Designing a minibinder against a flavodoxin-like domain-containing protein

The target is a flavodoxin-like domain-containing protein, used here with this sequence: MDKILVVYYSRTGTTKKVAEAIRDELDCDTEEIISIKNRSGAMGYLFCGKEAALKRVAEIKPVVKNPADYDLVIIGTPVWAWNISSPMRAYLMRNISKFKKIAAFCTMGGSGDKKAFAEIENICGIKLVASFTVLTKDAGSCDKTIKEFSQKIRE

The starting binder has this sequence: HHPLFRFFLFVVRTAYNAGEIPLSEEDLAKLRKLEEMYESDKELTPEESREAFRLMMEIMESLKKNHPDFYEPLAAEMAEVAADSN

The predicted pose of the binder on its target:
């Protein structure tokens, strides 16, 4: 059985909800990326959108789990301005050569998932073995999508 | 493609989805049209680019008039994004 890690960033809990559902389905390890800057509060998404649109990295706390110890890393991010979140960009940039296989999911308000997946592949230098998207409104009801993703991972 | 439009579309859509600003049906239709233009893999023609800019500015004008507390920080950050992407 492959050793799997779900690594994710979540601003408002939507991405975390999906990551936890994957953890429960696969019985795997997780790691939440923690941004140093507080992005909550009114209009916090303004700062998030600017950073993502300009392809900036965020300051993040050190991670505990080493992605090189895993056969598959599942990368979870919200889509901000047709891009990955700036905390997830920071994580990927710090760990570029440490991934064996990667898969991804993203959460979004409406659009931009294809560009986010392409950016993950571009940064990591390898293709995603599987991916899926969840609209924010559907984050509590994505069990079928997660099961299909699970099966695709197992080949 | 253009960071300014990506930033604008994300912020306005996020605020609307969160219920932090209402949009008229007319402004929402403009927003949807812009989102559709930027989701396509095709490059915009010069005419389409002018239309995209016009739609963005029409929404901004409406926000300035009806939601100035949202408009002002958005416009300030848009100016910074535009300057940084030159």
């Amino acid at each position: 059985m492959d050793k799997i890690l779900v690594v994710y960033y979540s601003r408002t809990g939507t991405t975390k909800k999906v990551a936890e559902a994957i953890r429960d389905e696969l019985d795997c390890d997780t790691e939440e990326i923690i941004s140093i800057k507080n992005r909550s509060g009114a209009m916090g998404y303004l700062f998030c959108g600017k950073e993502a649109a300009l392809k900036r990295v965020a300051e993040i706390k050190p991670v505990v789990k080493n992605p090189a110890d895993y056969d598959l890393v599942i990368i979870g991010t919200p889509v901000w301005a047709w891009n990955i979140s700036s905390p997830m960009r920071a994580y990927l940039m710090r760990n570029i050569s440490k991934f064996k296989k990667i898969a991804a999911f993203c959460t979004m308000g409406g659009s931009g998932d294809k560009k986010a997946f392409a950016e993950i592949e571009n940064i990591c230098g390898i293709k995603l073995v599987a991916s899926f998207t969840v609209l924010t409104k559907d984050a509590g009801s994505c069990d079928k999508t997660i099961k299909e993703f699970s099966q695709k991972i197992r080949e | 493609h253009h960071p300014l439009f990506r930033f604008f579309l994300f912020v306005v859509r996020t605020a609307y989805n969160a219920g932090e600003i209402p949009l008229s049906e007319e402004d929402l239709a403009k927003l949807r049209k812009l989102e559709e233009m930027y989701e396509s893999d095709k490059e915009l023609t010069p005419e389409e680019s002018r239309e995209a800019f016009r739609l963005m500015m029409e929404i901004m004008e409406s926000l300035k008039k009806n939601h100035p507390d949202f408009y002002e920080p958005l416009a300030a950050e848009m100016a910074e994004v535009a300057a940084d992407s030159n």

All structures and binding outcomes here are computed predictions, not measurements.

The first candidate puts Phe10Ile/Val11Leu into the binder's first helix, and predicted affinity falls sharply. In the starting design, Phe10 rests against target Tyr45, Gly49, Trp80 and Ala81, while Val11 meets target Tyr45 and Leu46. The mutant cannot be placed reliably on the target. A smaller aliphatic side chain may fail to cover the ring's footprint, but either mutation could be responsible.

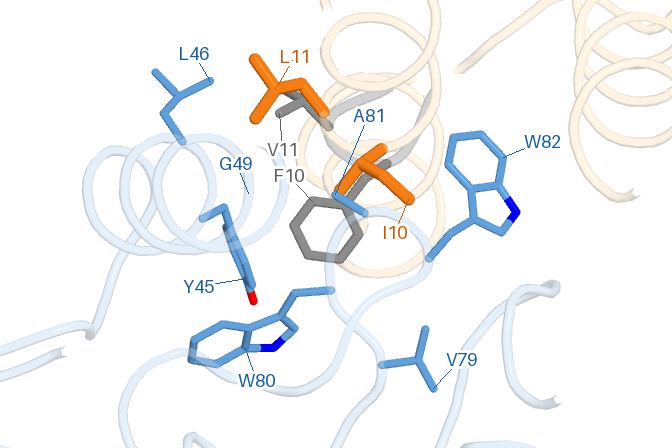
Phe10Ile/Val11Leu near target Tyr45, Leu46 and Trp80, with old side chains gray, new ones orange and target residues blue. In every panel, a dashed line is a polar contact in that particular model; the description keeps to bonds found in a majority of the models.

Leu74Asn/Glu77Tyr, in the fourth helix, is far inferior to the starting design by the score. Binder Leu74 only grazes target Leu46, whereas Glu77 lies against it and forms a salt bridge with target Lys50. No dependable pose emerges for the mutant. Losing the charge pair is a plausible cause, as is unsettling the helix with asparagine.

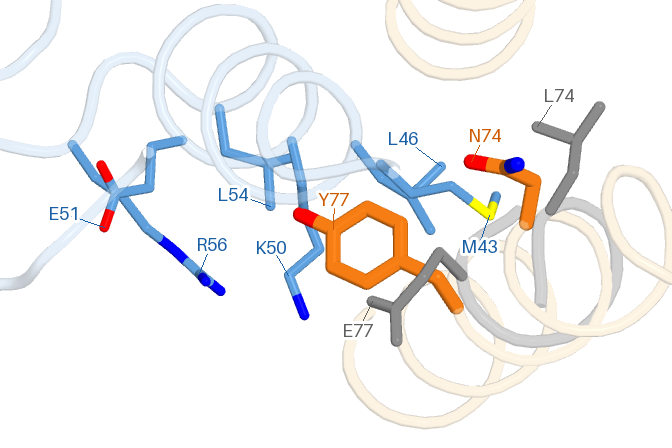
Leu74Asn/Glu77Tyr overlaid on the earlier design's pose, near target Leu46 and Lys50.

With Phe10Trp/Tyr38Leu, predicted affinity rises. Trp10 keeps the phenylalanine's neighbors, and its indole NH allows a hydrogen bond to the backbone of target Val79. In the second helix, Leu38 settles against target Trp82, which the tyrosine hardly reached. Binder His1 also gains contact with target Lys115. Either mutation may contribute, and both are carried forward in the best design so far.

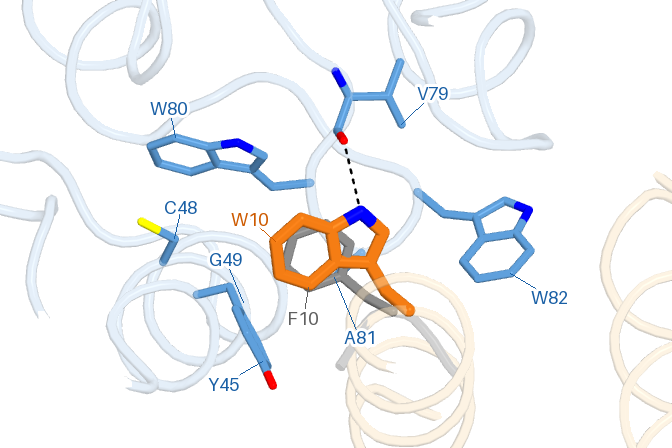
Phe10Trp among target Tyr45, Gly49, Val79, Trp80 and Ala81.

Next comes Leu9Lys/Glu39Arg, which brings a large decrease in predicted affinity. Leu9 lies against target Trp82 and Glu39 against target Ser111, but their replacements make only glancing contact. Binder Glu35 loses Trp82, binder Arg6 leaves target Ala81, and the bond to target Val79 disappears. Long, positively charged side chains seem poorly suited to this patch, although their effects cannot be separated.

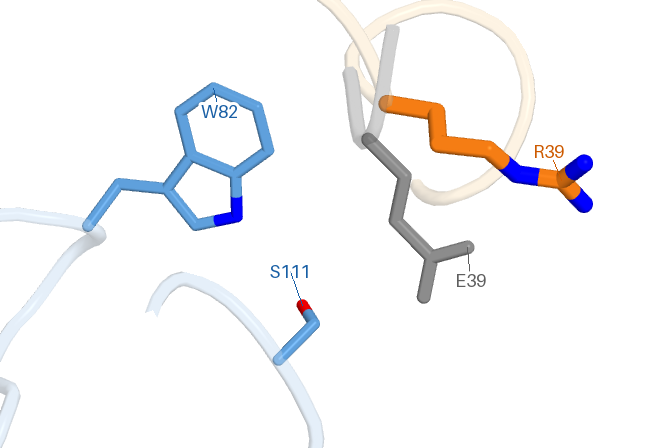
Glu39Arg beside target Trp82 and Ser111.

The candidate Leu38Tyr/Phe70His is inferior by the score. Restoring tyrosine loosens the contact with target Trp82, and in the fourth helix His70 only brushes target Met43, where phenylalanine sat closely. Both mutations trade hydrophobic packing for a more polar group, which may explain the loss. Leu38 and Phe70 stay.

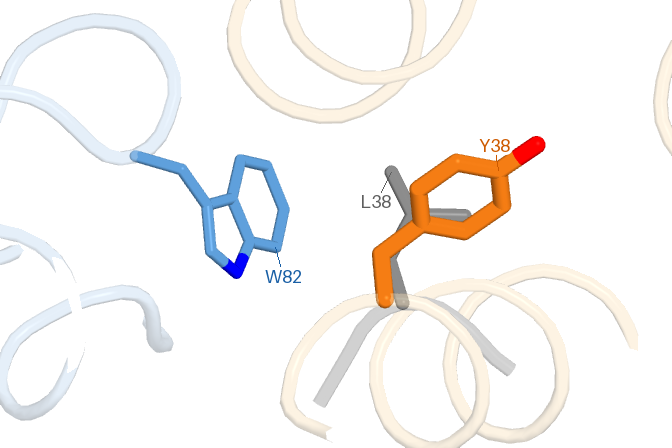
Leu38Tyr beside target Trp82.

Ala15Pro is tried alone, and predicted affinity falls steeply. Ala15, in the first helix, sits against target Tyr45, which proline scarcely reaches. New hydrogen bonds appear elsewhere, but binder Phe7 loses target Leu46 and binder Trp10 loses its bond to target Val79. Proline lacks the backbone NH that a helix needs, so these scattered changes probably reflect a distorted binding helix.

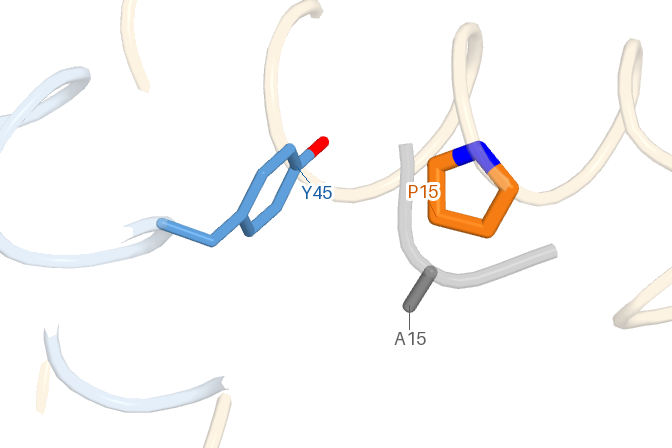
Ala15Pro beside target Tyr45.

Phe7Tyr/Glu35Asp leaves predicted affinity about the same. The ring at position 7 stays against target Gly49 and Lys50, reaches Ala53, and exchanges packing with Leu46 for a hydrogen bond to its backbone. The shorter Asp35 gives up target Trp82 and bonds to target Ser111. Gains and losses may cancel, and neither mutation is kept.

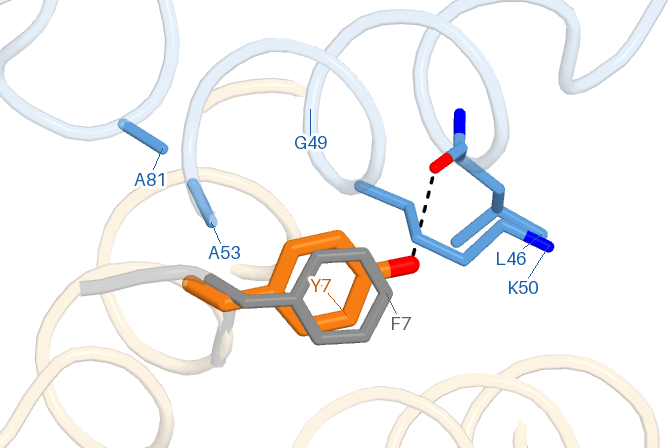
Phe7Tyr among target Leu46, Gly49, Lys50 and Ala53.

For Ala15Ser/Glu20Ile, predicted affinity decreases greatly. Glu20, in a binder loop, both touches target Tyr45 and hydrogen-bonds to it, while isoleucine can only touch it. Ser15 supplies a hydrogen bond in place of alanine's packing, and binder Val11 loses contact with the same ring. Tyr45 appears to care where its polar and nonpolar partners sit, so a bond from a new position need not compensate.

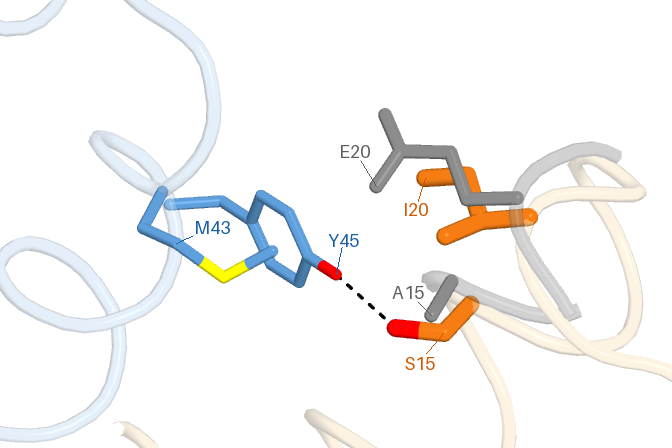
Ala15Ser/Glu20Ile near target Met43 and Tyr45.

Val11Ser/Ser40Thr is level with the best design so far by the score and is not adopted. Serine largely surrenders valine's contacts with target Tyr45 and Leu46, suggesting that these are dispensable. Loop position 40 bonds to target Lys115 through its own backbone, which threonine does just as serine did.

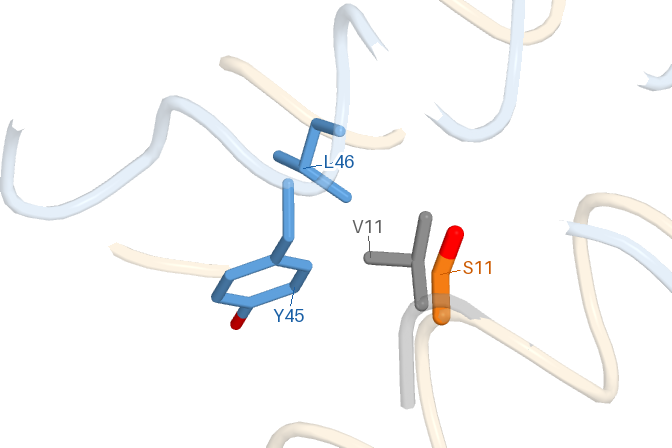
Val11Ser beside target Tyr45 and Leu46.

With Arg6Gln/Asp84Glu, predicted affinity increases. Gln6, in the first helix, keeps contact with target Trp82 but not Ala81. Glu84, in the fourth, retains the aspartate's packing against target Leu54 and its salt bridge with target Arg56. The contacts do not explain the gain, though glutamate's longer reach and greater helix preference might help. Both mutations are carried forward.

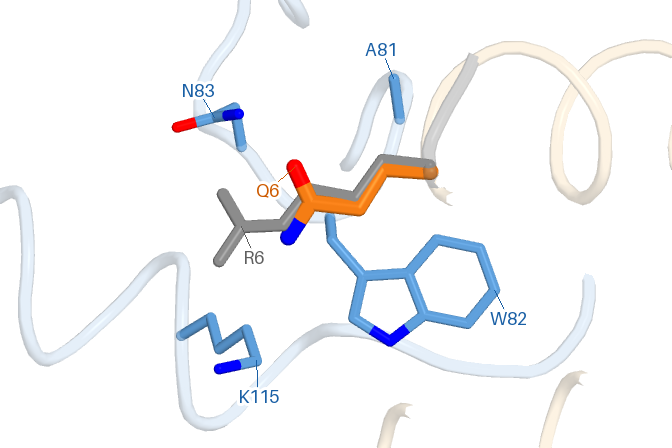
Arg6Gln near target Ala81, Trp82 and Lys115.

Leu9Ala follows and proves superior by the score. Alanine still touches target Trp82, as leucine did. Elsewhere, binder Gln6 reaches target Ala81, the backbone of binder Ser40 bonds to target Lys115, and binder Val81 meets target Leu54. Removing bulk beside the large indole may let the surfaces settle together. This gain belongs to a single mutation, which joins the best design so far.

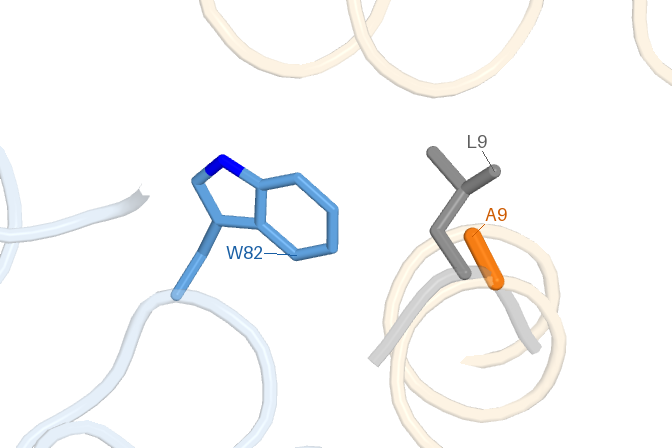
Leu9Ala beside target Trp82.

Pro3Ala/Glu39Asp makes no appreciable difference to predicted affinity. Either residue at position 3 touches target Ala53. Asp39 keeps the hydrogen bond to target Trp82 and loses one to the backbone of target Gly112, but it also escapes the nearby negative charge of target Asp113. These effects may balance, and the pair is set aside.

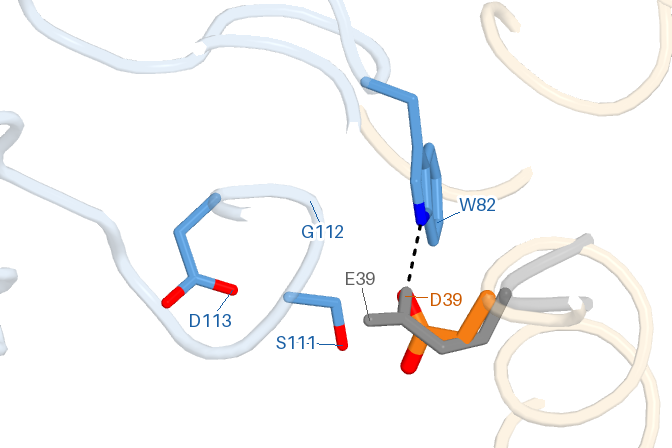
Glu39Asp near target Trp82, Gly112 and Asp113.

When the mutation is Glu39Tyr, predicted affinity falls. Tyrosine bonds to target Lys114 but forfeits the glutamate's bonds to target Trp82 and Gly112. Binder Gln6 and Glu35 also lose target Ala81 and Trp82, respectively. Relief from charge repulsion apparently does not repay this weakened hold around the tryptophan.

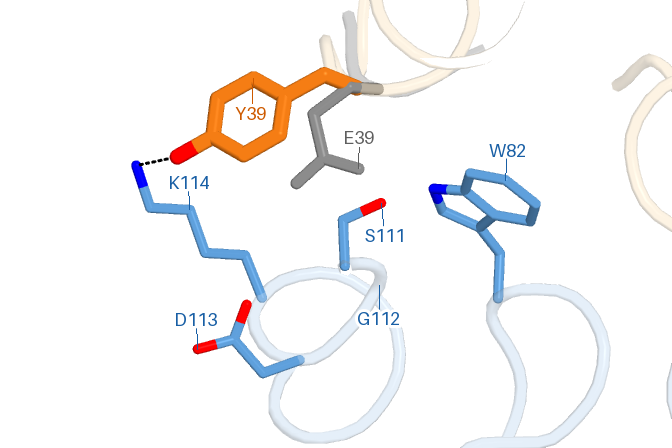
Glu39Tyr near target Trp82, Gly112, Asp113 and Lys114.

With His2Glu, predicted affinity holds steady. Histidine has no consistent partner, whereas glutamate forms a salt bridge with target Lys115. A charge pair at a flexible chain end may be worth little because water competes for both partners. The mutation is not kept.

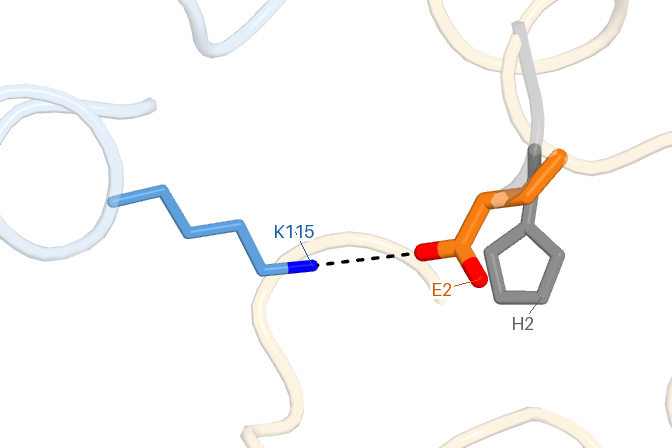
His2Glu beside target Lys115.

Ala15Arg/Ser40Gly is inferior to the best design so far by the score. Arg15 still touches target Tyr45, and Gly40 preserves the backbone bond to target Lys115. However, binder Glu20 loses its hydrogen bond to Tyr45, and binder Gln6 and Ala9 leave target Ala81 and Trp82. A new bond from binder Asn17 to the backbone of target Gly109 does not make up the difference. Arginine's bulk may displace the first helix, though glycine's flexibility could also matter.

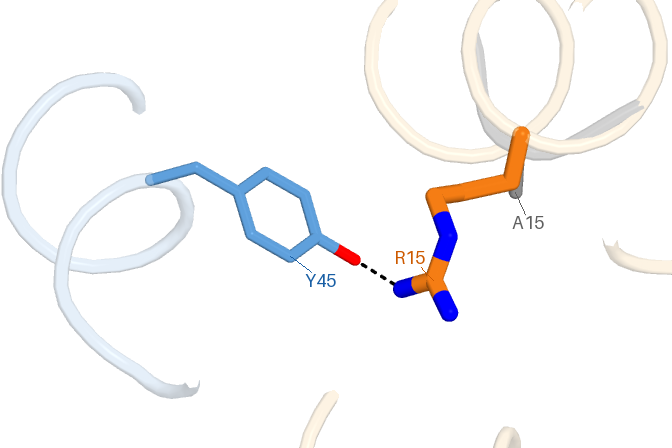
Ala15Arg beside target Tyr45, with the old binder overlaid on the new pose.

Trp10Tyr/Glu20Asp leaves predicted affinity essentially unchanged and is not adopted. Tyrosine covers target Tyr45, Gly49, Trp80 and Ala81 just as tryptophan does, and the tryptophan's bond to target Val79 is already absent at this stage. Asp20 loses the packing against Tyr45 but keeps the hydrogen bond. Preserving an aromatic ring and a carboxylate seems sufficient here.

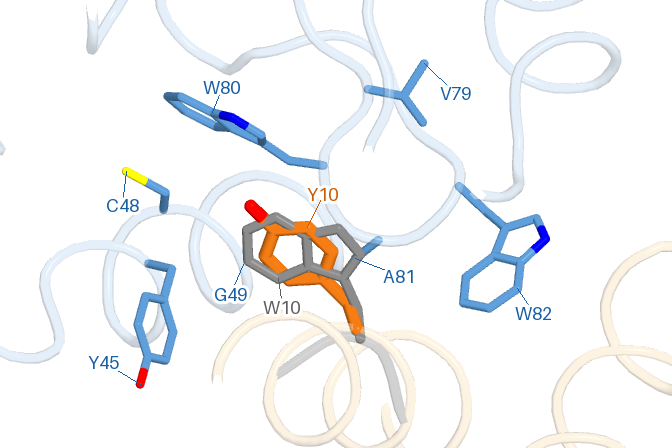
Trp10Tyr among target Tyr45, Gly49, Trp80 and Ala81.

Pro3Ala on its own is a tie by the score. Alanine meets target Ala53 as proline does, so the proline ring seems unnecessary for this contact at the start of the helix. Pro3 remains.

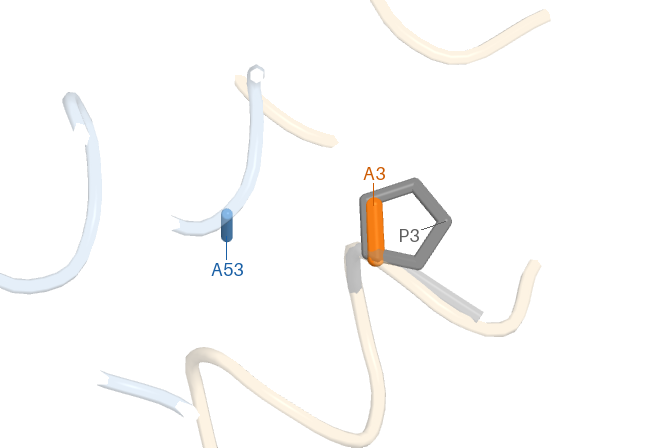
Pro3Ala beside target Ala53.

The candidate His1Asn shows no real change in predicted affinity. Histidine makes no lasting contact, and asparagine merely skims target Lys55, as might be expected at a chain tip. His1 is retained.

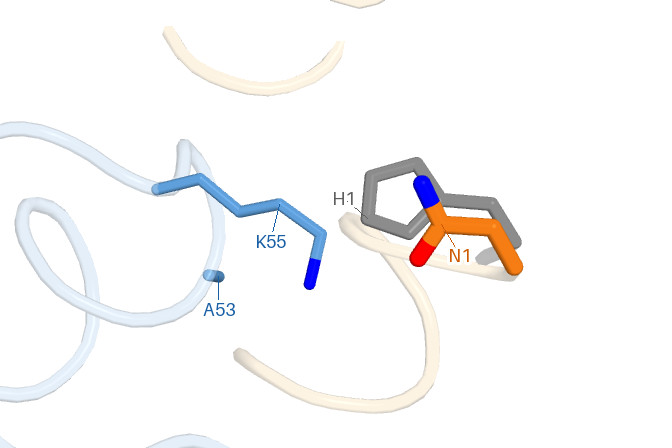
His1Asn near target Ala53 and Lys55.

The best design overall carries Arg6Gln/Leu9Ala/Phe10Trp/Tyr38Leu/Asp84Glu. Its predicted affinity is far above that of the starting design, and its interface is modelled with confidence. Its sequence is: HHPLFQFFAWVVRTAYNAGEIPLSEEDLAKLRKLEEMLESDKELTPEESREAFRLMMEIMESLKKNHPDFYEPLAAEMAEVAAESN

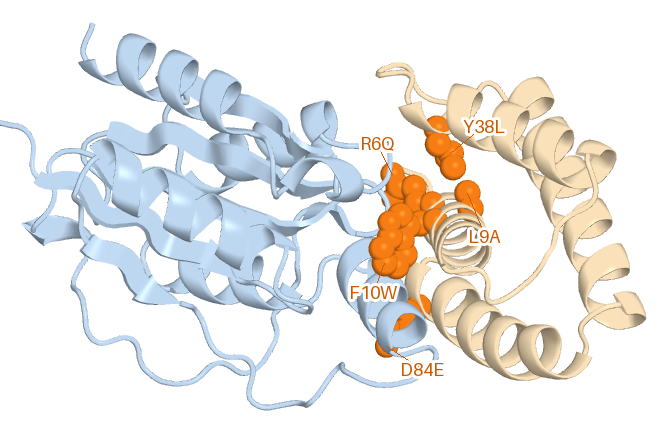
The final complex, with the target pale blue, the binder pale orange and side chains that differ from the start as orange spheres.

The predictions favor a binder whose first helix fits closely between target Tyr45 and Trp82. Binder position 10 suits an aromatic ring, such as tryptophan or tyrosine, over target Tyr45, Gly49, Trp80 and Ala81, supported by another ring at position 7. Alanine is preferred at 9 and 15, along with an acidic residue at 20 that can hydrogen-bond to target Tyr45. Around target Trp82, the favored arrangement has leucine at binder position 38 and glutamate or aspartate at 39. On the fourth helix, it places Phe70 against target Met43, Glu77 and Glu80 opposite target Lys50, and Glu84 opposite target Arg56, although none of these is tested alone.

The predictions disfavor proline at binder position 15 and tyrosine at 39. With less certainty, since the mutations come in pairs, they also argue against serine or arginine at 15, positive charges at 9 and 39, and removing the ring at 10 or the acids at 20 and 77. The substitutions tried at positions 1 to 3 change little, even when they add a salt bridge.